Nanobody variants against ribosomal protein uS17

The target is small ribosomal subunit protein uS17 from Nitrosopumilus maritimus.

Target sequence: MTRNIGLKVKEPKRECEDKNCPFHGELAIRGKLFDGKVTGSKAKQTITLQKDAPVYFNKFKRYARGKSSIHAHVPGCIDVESGDNVLTAECRPISKSVSYVVVEVRS

Starting nanobody, numbered sequentially along the chain: QLQLVESGGGLVQAGGSMRLSCAASGTISNFQMGWHRQAPGKQRELVAKIGNAGTTYDDSVKGRFTISRDNTKNTVYLQMNSLKVEDTAVYYCAAKDRGYYEFDYWGQGTQVTVSS

Each effect reported here rests on a predicted structure and the scoring of its interface, so structures and outcomes alike are computed, not measured.

The first mutant carries Y101→F in the nanobody's CDR3, and it scores far below the starting design. Y101 lies against target residues R14, C77, I78 and D79, all in loops. With phenylalanine there, the nanobody cannot be placed reliably on the target. The change removes only the hydroxyl, which has no evident hydrogen bond to the target, so the contacts do not explain a loss this large.

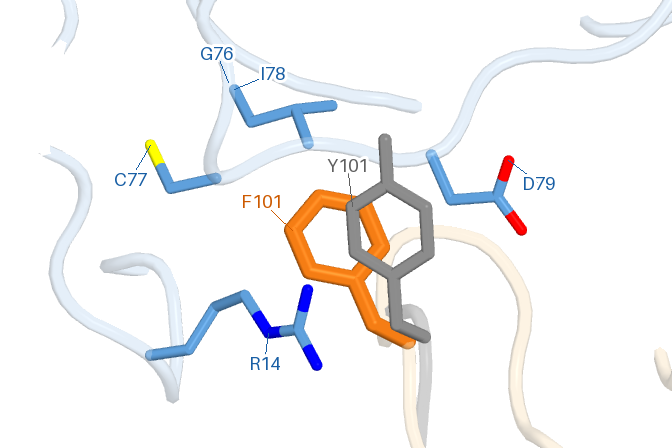
Y101→F laid onto the starting pose, with the old side chain in gray, the new one in orange and target residues R14, G76, C77, I78 and D79 in blue. The close-ups each come from a single predicted structure, whose polar contacts are dashed; the text counts only contacts that most of the models share.

G51→S, in CDR2, gives a predicted gain over the start. The glycine only grazes target E81, whereas the serine forms a hydrogen bond with it. A small hydroxyl donor suits a nearby carboxylate, and it probably helps by reaching the acid without crowding its neighbors. This mutant becomes the running best, and S51 is carried forward.

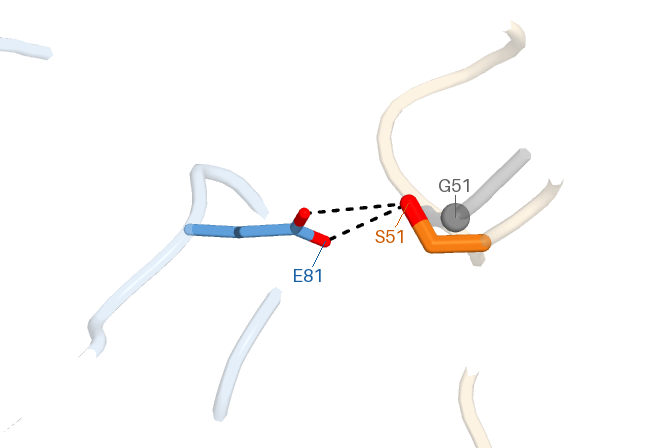
G51→S beside target E81.

With Y100→R in CDR3, the nanobody is predicted to bind far worse than the running best. Y100 hydrogen bonds to the backbone of target E11 and rests against P12 and K13, while the arginine mutant has no dependable binding pose. A flexible, charged chain is probably a poor substitute for a ring lying along a proline and the aliphatic part of a lysine, particularly on a target loop that is already rich in positive charge.

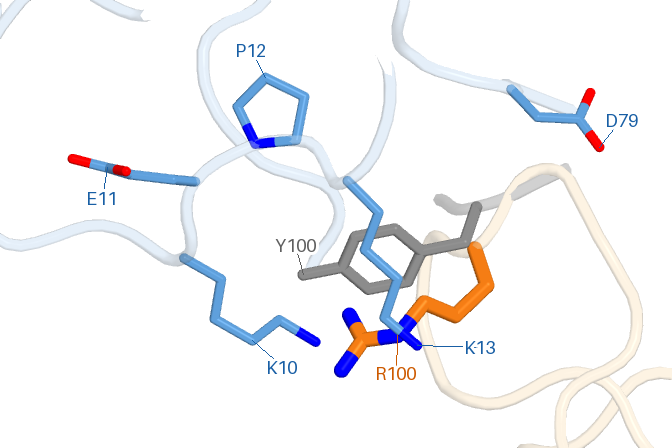
Y100→R overlaid on the earlier pose, with target K10, E11, P12, K13 and D79.

Y100→W puts a larger aromatic at the same position, and the result is a large predicted loss. No convincing complex emerges to show whether tryptophan could cover target P12 and K13. Its ring has a different shape and holds its hydrogen bond donor in a different place. Taken with the arginine result, this suggests that the site depends on tyrosine's particular fit, including its reach to the backbone of target E11.

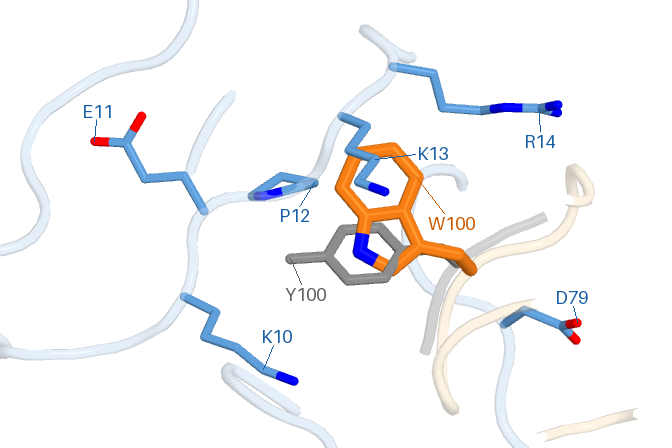
Y100→W set onto the earlier pose, with target K10 through R14 and D79.

The CDR3 change Y101→P is predicted to be advantageous. Proline gives up the tyrosine's contact with target R14 but stays against C77, I78 and D79. Other parts of the interface adjust: binder D97 gains a salt bridge with target K13, and binder Q32 moves its hydrogen bond from target E81 to D79 while settling against E81. Proline restricts the backbone, so it may hold CDR3 in a shape that suits these contacts. An aromatic ring is evidently not required here, which leaves the phenylalanine result puzzling. P101 joins S51 in the running best.

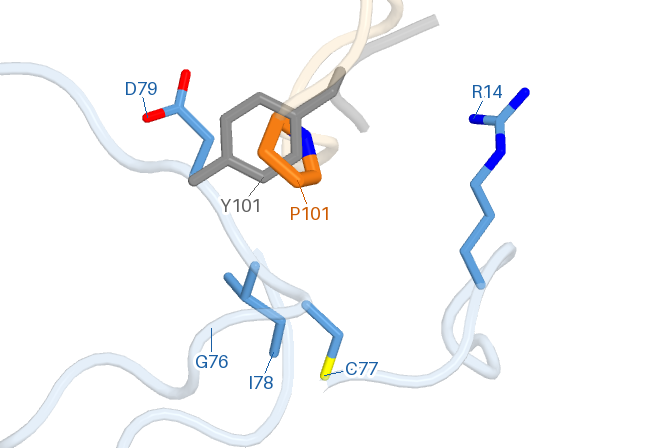
Y101→P with target R14, G76, C77, I78 and D79.

K96→R exchanges one basic residue for another in CDR3, and the mutant scores far below the running best. K96 forms a salt bridge with target D79, but with arginine the placement of the whole nanobody becomes uncertain. Since the charge is unchanged, geometry is the likelier cause. Binder Q32, G99 and P101 also gather around D79, and there may be room among them for lysine's compact amine but not for a broad guanidinium group.

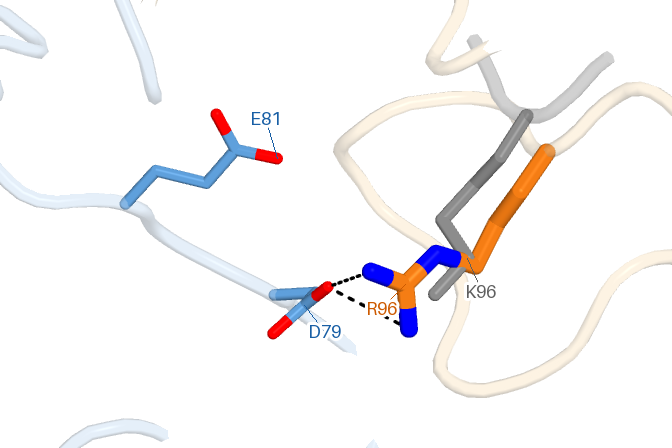
K96→R near target D79 and E81.

Changing G99→L, in the middle of CDR3, is predicted to be severely damaging. G99 makes a main-chain hydrogen bond with the main chain of target D79, and the leucine mutant finds no well-defined pose. Leucine has the backbone groups to make the same bond, so the trouble probably comes from its bulk where the chains approach closely, or from a loop conformation that glycine adopts more easily.

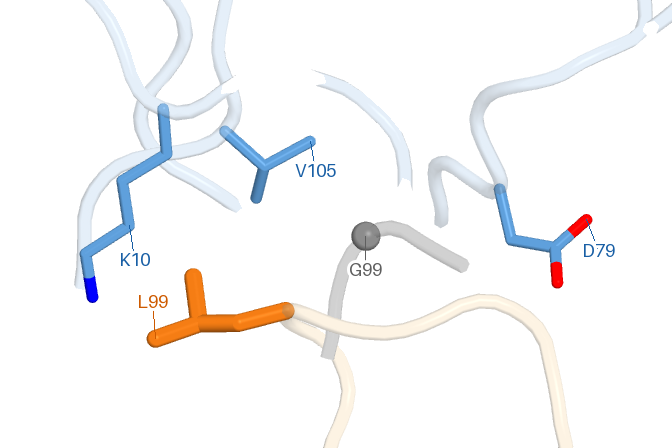
G99→L with target K10, D79 and V105.

F31→Y, in CDR1, is predicted to be tolerated, scoring about level with the running best. Neither ring keeps up a contact with the target. The neighboring binder residue Q32 regains its hydrogen bond to target E81, but that brings no clear benefit, and F31 is retained.

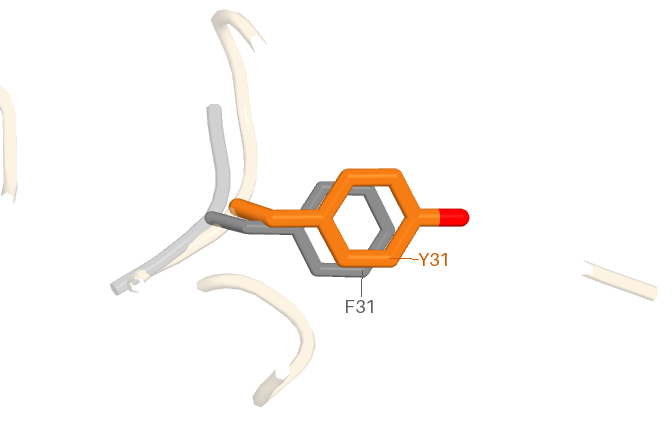
F31→Y, with no target residue close enough to be drawn.

The mutant with F103→W in CDR3 is predicted to bind better. Neither phenylalanine nor tryptophan touches the target consistently at this position, and the new contact appears elsewhere, as a salt bridge between K49 in the binder's CDR2 and target E81. The larger ring may alter packing within the nanobody and so shift how its loops are presented, though the contacts do not establish that link. The running best now carries S51, P101 and W103.

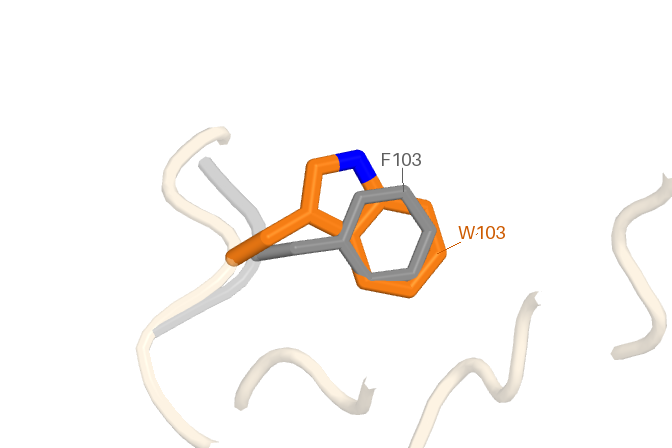
F103→W, with no target residue near enough to appear.

A large predicted loss follows from E102→M in CDR3. E102 lies along target R14 and forms a salt bridge with it, and the methionine mutant cannot be positioned with any confidence. Methionine is long enough to offer similar packing but has no charge, which points to the pairing of carboxylate and arginine as the important part of this contact.

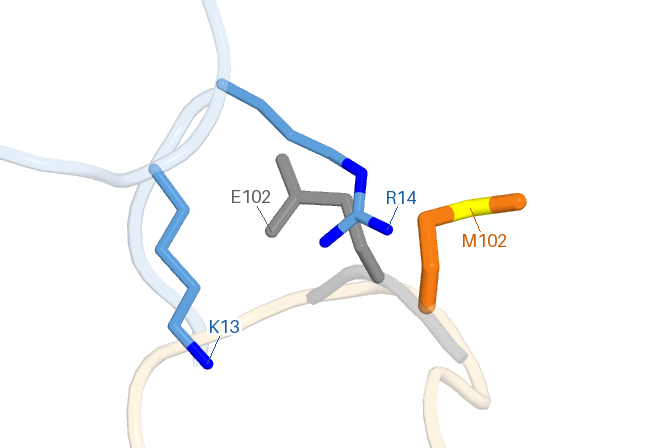
E102→M next to target K13 and R14.

Q32→R, in CDR1, scores about the same as the running best. Glutamine hydrogen bonds to target D79 and leans on E81. Arginine still leans on E81, hydrogen bonds to the D79 backbone and forms salt bridges with D79, E81 and D84. That looks like an excellent match to an acidic patch, but the cost of desolvating and ordering a long charged side chain may cancel the benefit. A richer set of contacts does not guarantee a predicted gain, and Q32 stays.

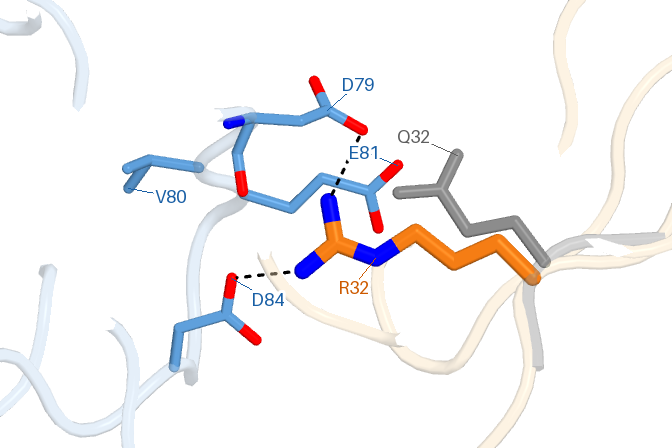
Q32→R with target D79, V80, E81 and D84.

Back in CDR3, G99→P is predicted to bind much worse. Glycine's backbone hydrogen bond with target D79 gives way to a complex with no settled arrangement. Proline lacks an amide hydrogen and allows only a narrow range of backbone angles, either of which could upset this pairing. Together with leucine, it suggests a need for glycine's small size or conformational freedom, even though proline is favored nearby at binder position 101.

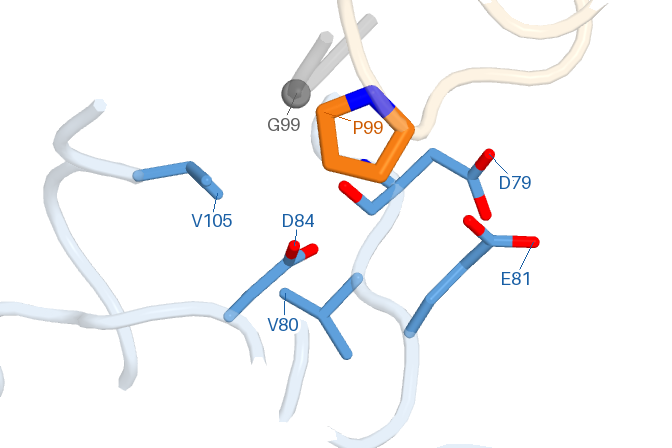
G99→P placed on the earlier pose, with target D79, V80, E81, D84 and V105.

The CDR3 change D97→I drops the score far below that of the running best. D97 holds the salt bridge with target K13 that appeared along with P101, and the isoleucine mutant yields no trustworthy pose. A branched hydrocarbon cannot pair with the lysine's charge, and it might also distort the loop between binder K96 and R98.

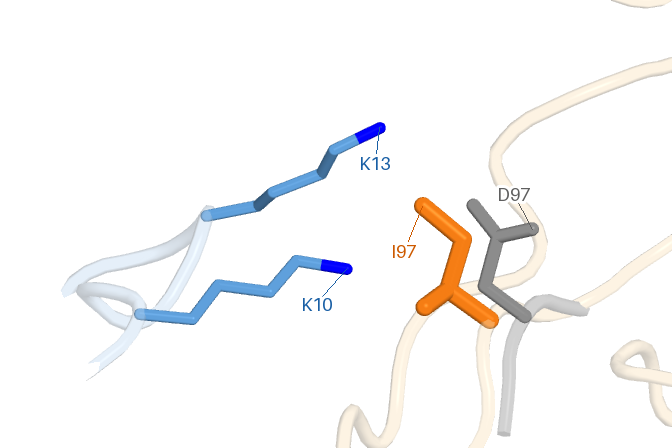
D97→I near target K10 and K13.

P101→K, also in CDR3, brings a predicted loss, though the nanobody still takes up a defined position. Lysine keeps proline's contacts with target I78 and D79, trades C77 for G76, and hydrogen bonds to the G76 backbone. Meanwhile, binder D104 loses a salt bridge with target R14. The new hydrogen bond apparently does not make up for what is given away, which fits the idea that proline helps shape the surrounding loop. P101 is kept.

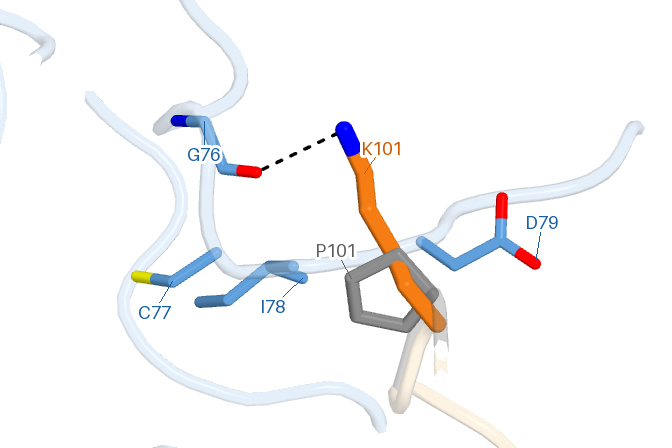
P101→K with target G76, C77, I78 and D79.

Introducing an aromatic ring into CDR3 with G99→F is predicted to be highly damaging. Where glycine pairs with the backbone of target D79, phenylalanine leaves the binding mode unresolved. Aliphatic, cyclic and aromatic replacements all fare alike, so the simplest reading is that this close approach of the two chains depends on glycine.

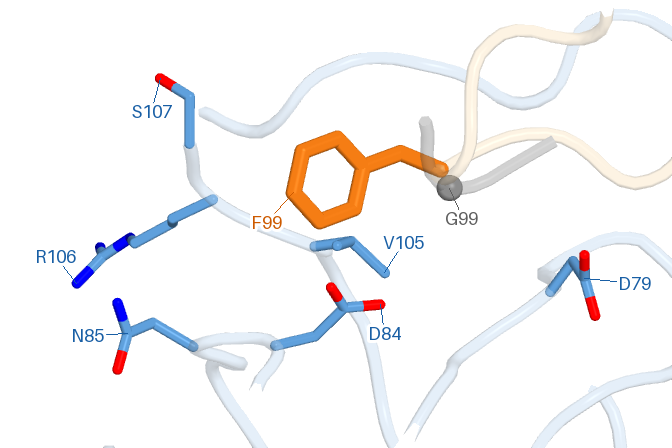
G99→F superimposed on the earlier pose, with target D79, D84, N85, V105, R106 and S107.

D104→Y, toward the end of CDR3, is predicted to bind far worse. In the running best, D104 forms salt bridges with target K13 and R14, whereas the tyrosine mutant has no reliable fit to the target. A short acid is well suited to these adjacent basic residues. Tyrosine removes the charge and adds considerable bulk, and either could contribute.

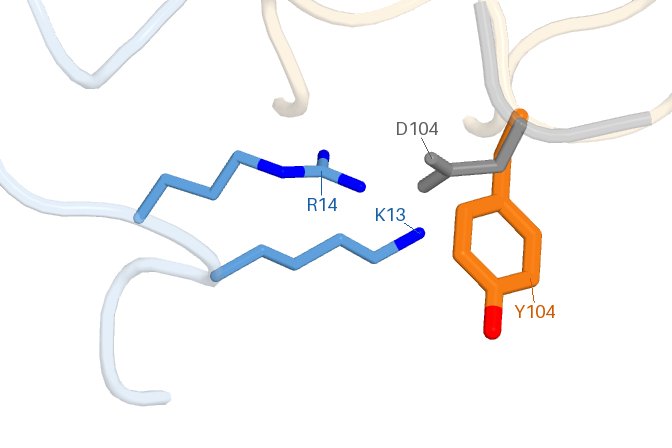
D104→Y laid over the earlier pose, beside target K13 and R14.

Reversing a CDR3 charge with R98→E produces a large predicted loss. R98 rests against V105, in a strand of the target, and in the starting design it forms a salt bridge with target D84. The glutamate mutant gives no credible pose. Its shorter side chain may lose the V105 contact, and its negative charge is probably unwelcome near target E81 and D84. The running best is unchanged.

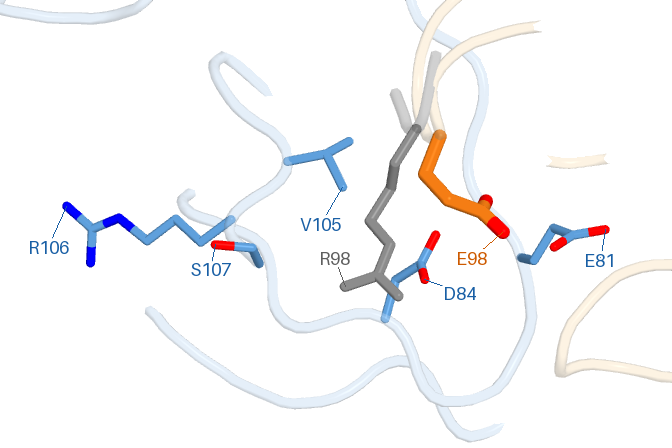
R98→E mapped onto the earlier pose, with target E81, D84, V105, R106 and S107.

The best design overall combines G51→S, Y101→P and F103→W. It scores far above the starting nanobody, and its interface is predicted with moderate confidence.

Final sequence: QLQLVESGGGLVQAGGSMRLSCAASGTISNFQMGWHRQAPGKQRELVAKISNAGTTYDDSVKGRFTISRDNTKNTVYLQMNSLKVEDTAVYYCAAKDRGYPEWDYWGQGTQVTVSS

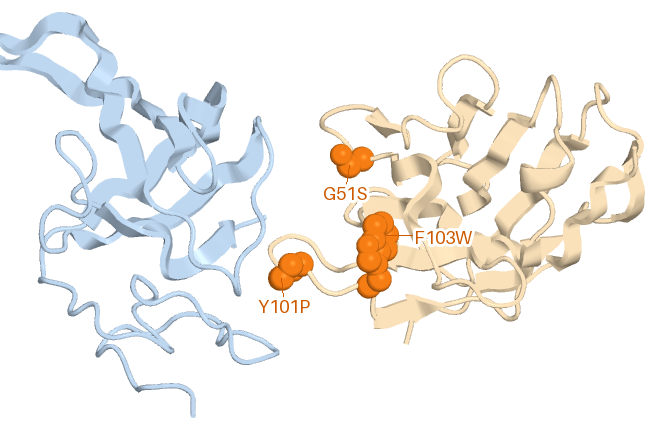
The whole final complex, with the target in pale blue, the nanobody in pale orange and the side chains that differ from the start as orange spheres.

For this target, the predictions favor a binder that matches two oppositely charged loop patches, mostly through CDR3. The basic patch, target K13 and R14, calls for acids at binder positions 97, 102 and 104. The acidic patch calls for positive charges and hydrogen bond donors, with binder K96 and Q32 at target D79, and binder K49 and S51 at target E81, against which binder A53 also rests. Arginine is tolerated at binder position 32 without improving on glutamine, but it does not stand in for lysine at 96.

In the middle of CDR3, the predictions favor particular shapes: arginine at 98 against target V105, glycine at 99 for the backbone pairing with target D79, tyrosine at 100 along target E11 to K13, and proline at 101 against target C77 to D79. Tryptophan is preferred to phenylalanine at binder position 103, apparently for indirect reasons. The things to avoid are replacing the CDR3 acids with uncharged, hydrophobic residues, putting an acid at 98, adding bulk or proline at 99, and assuming that a similar-looking residue will serve at 96 or 100.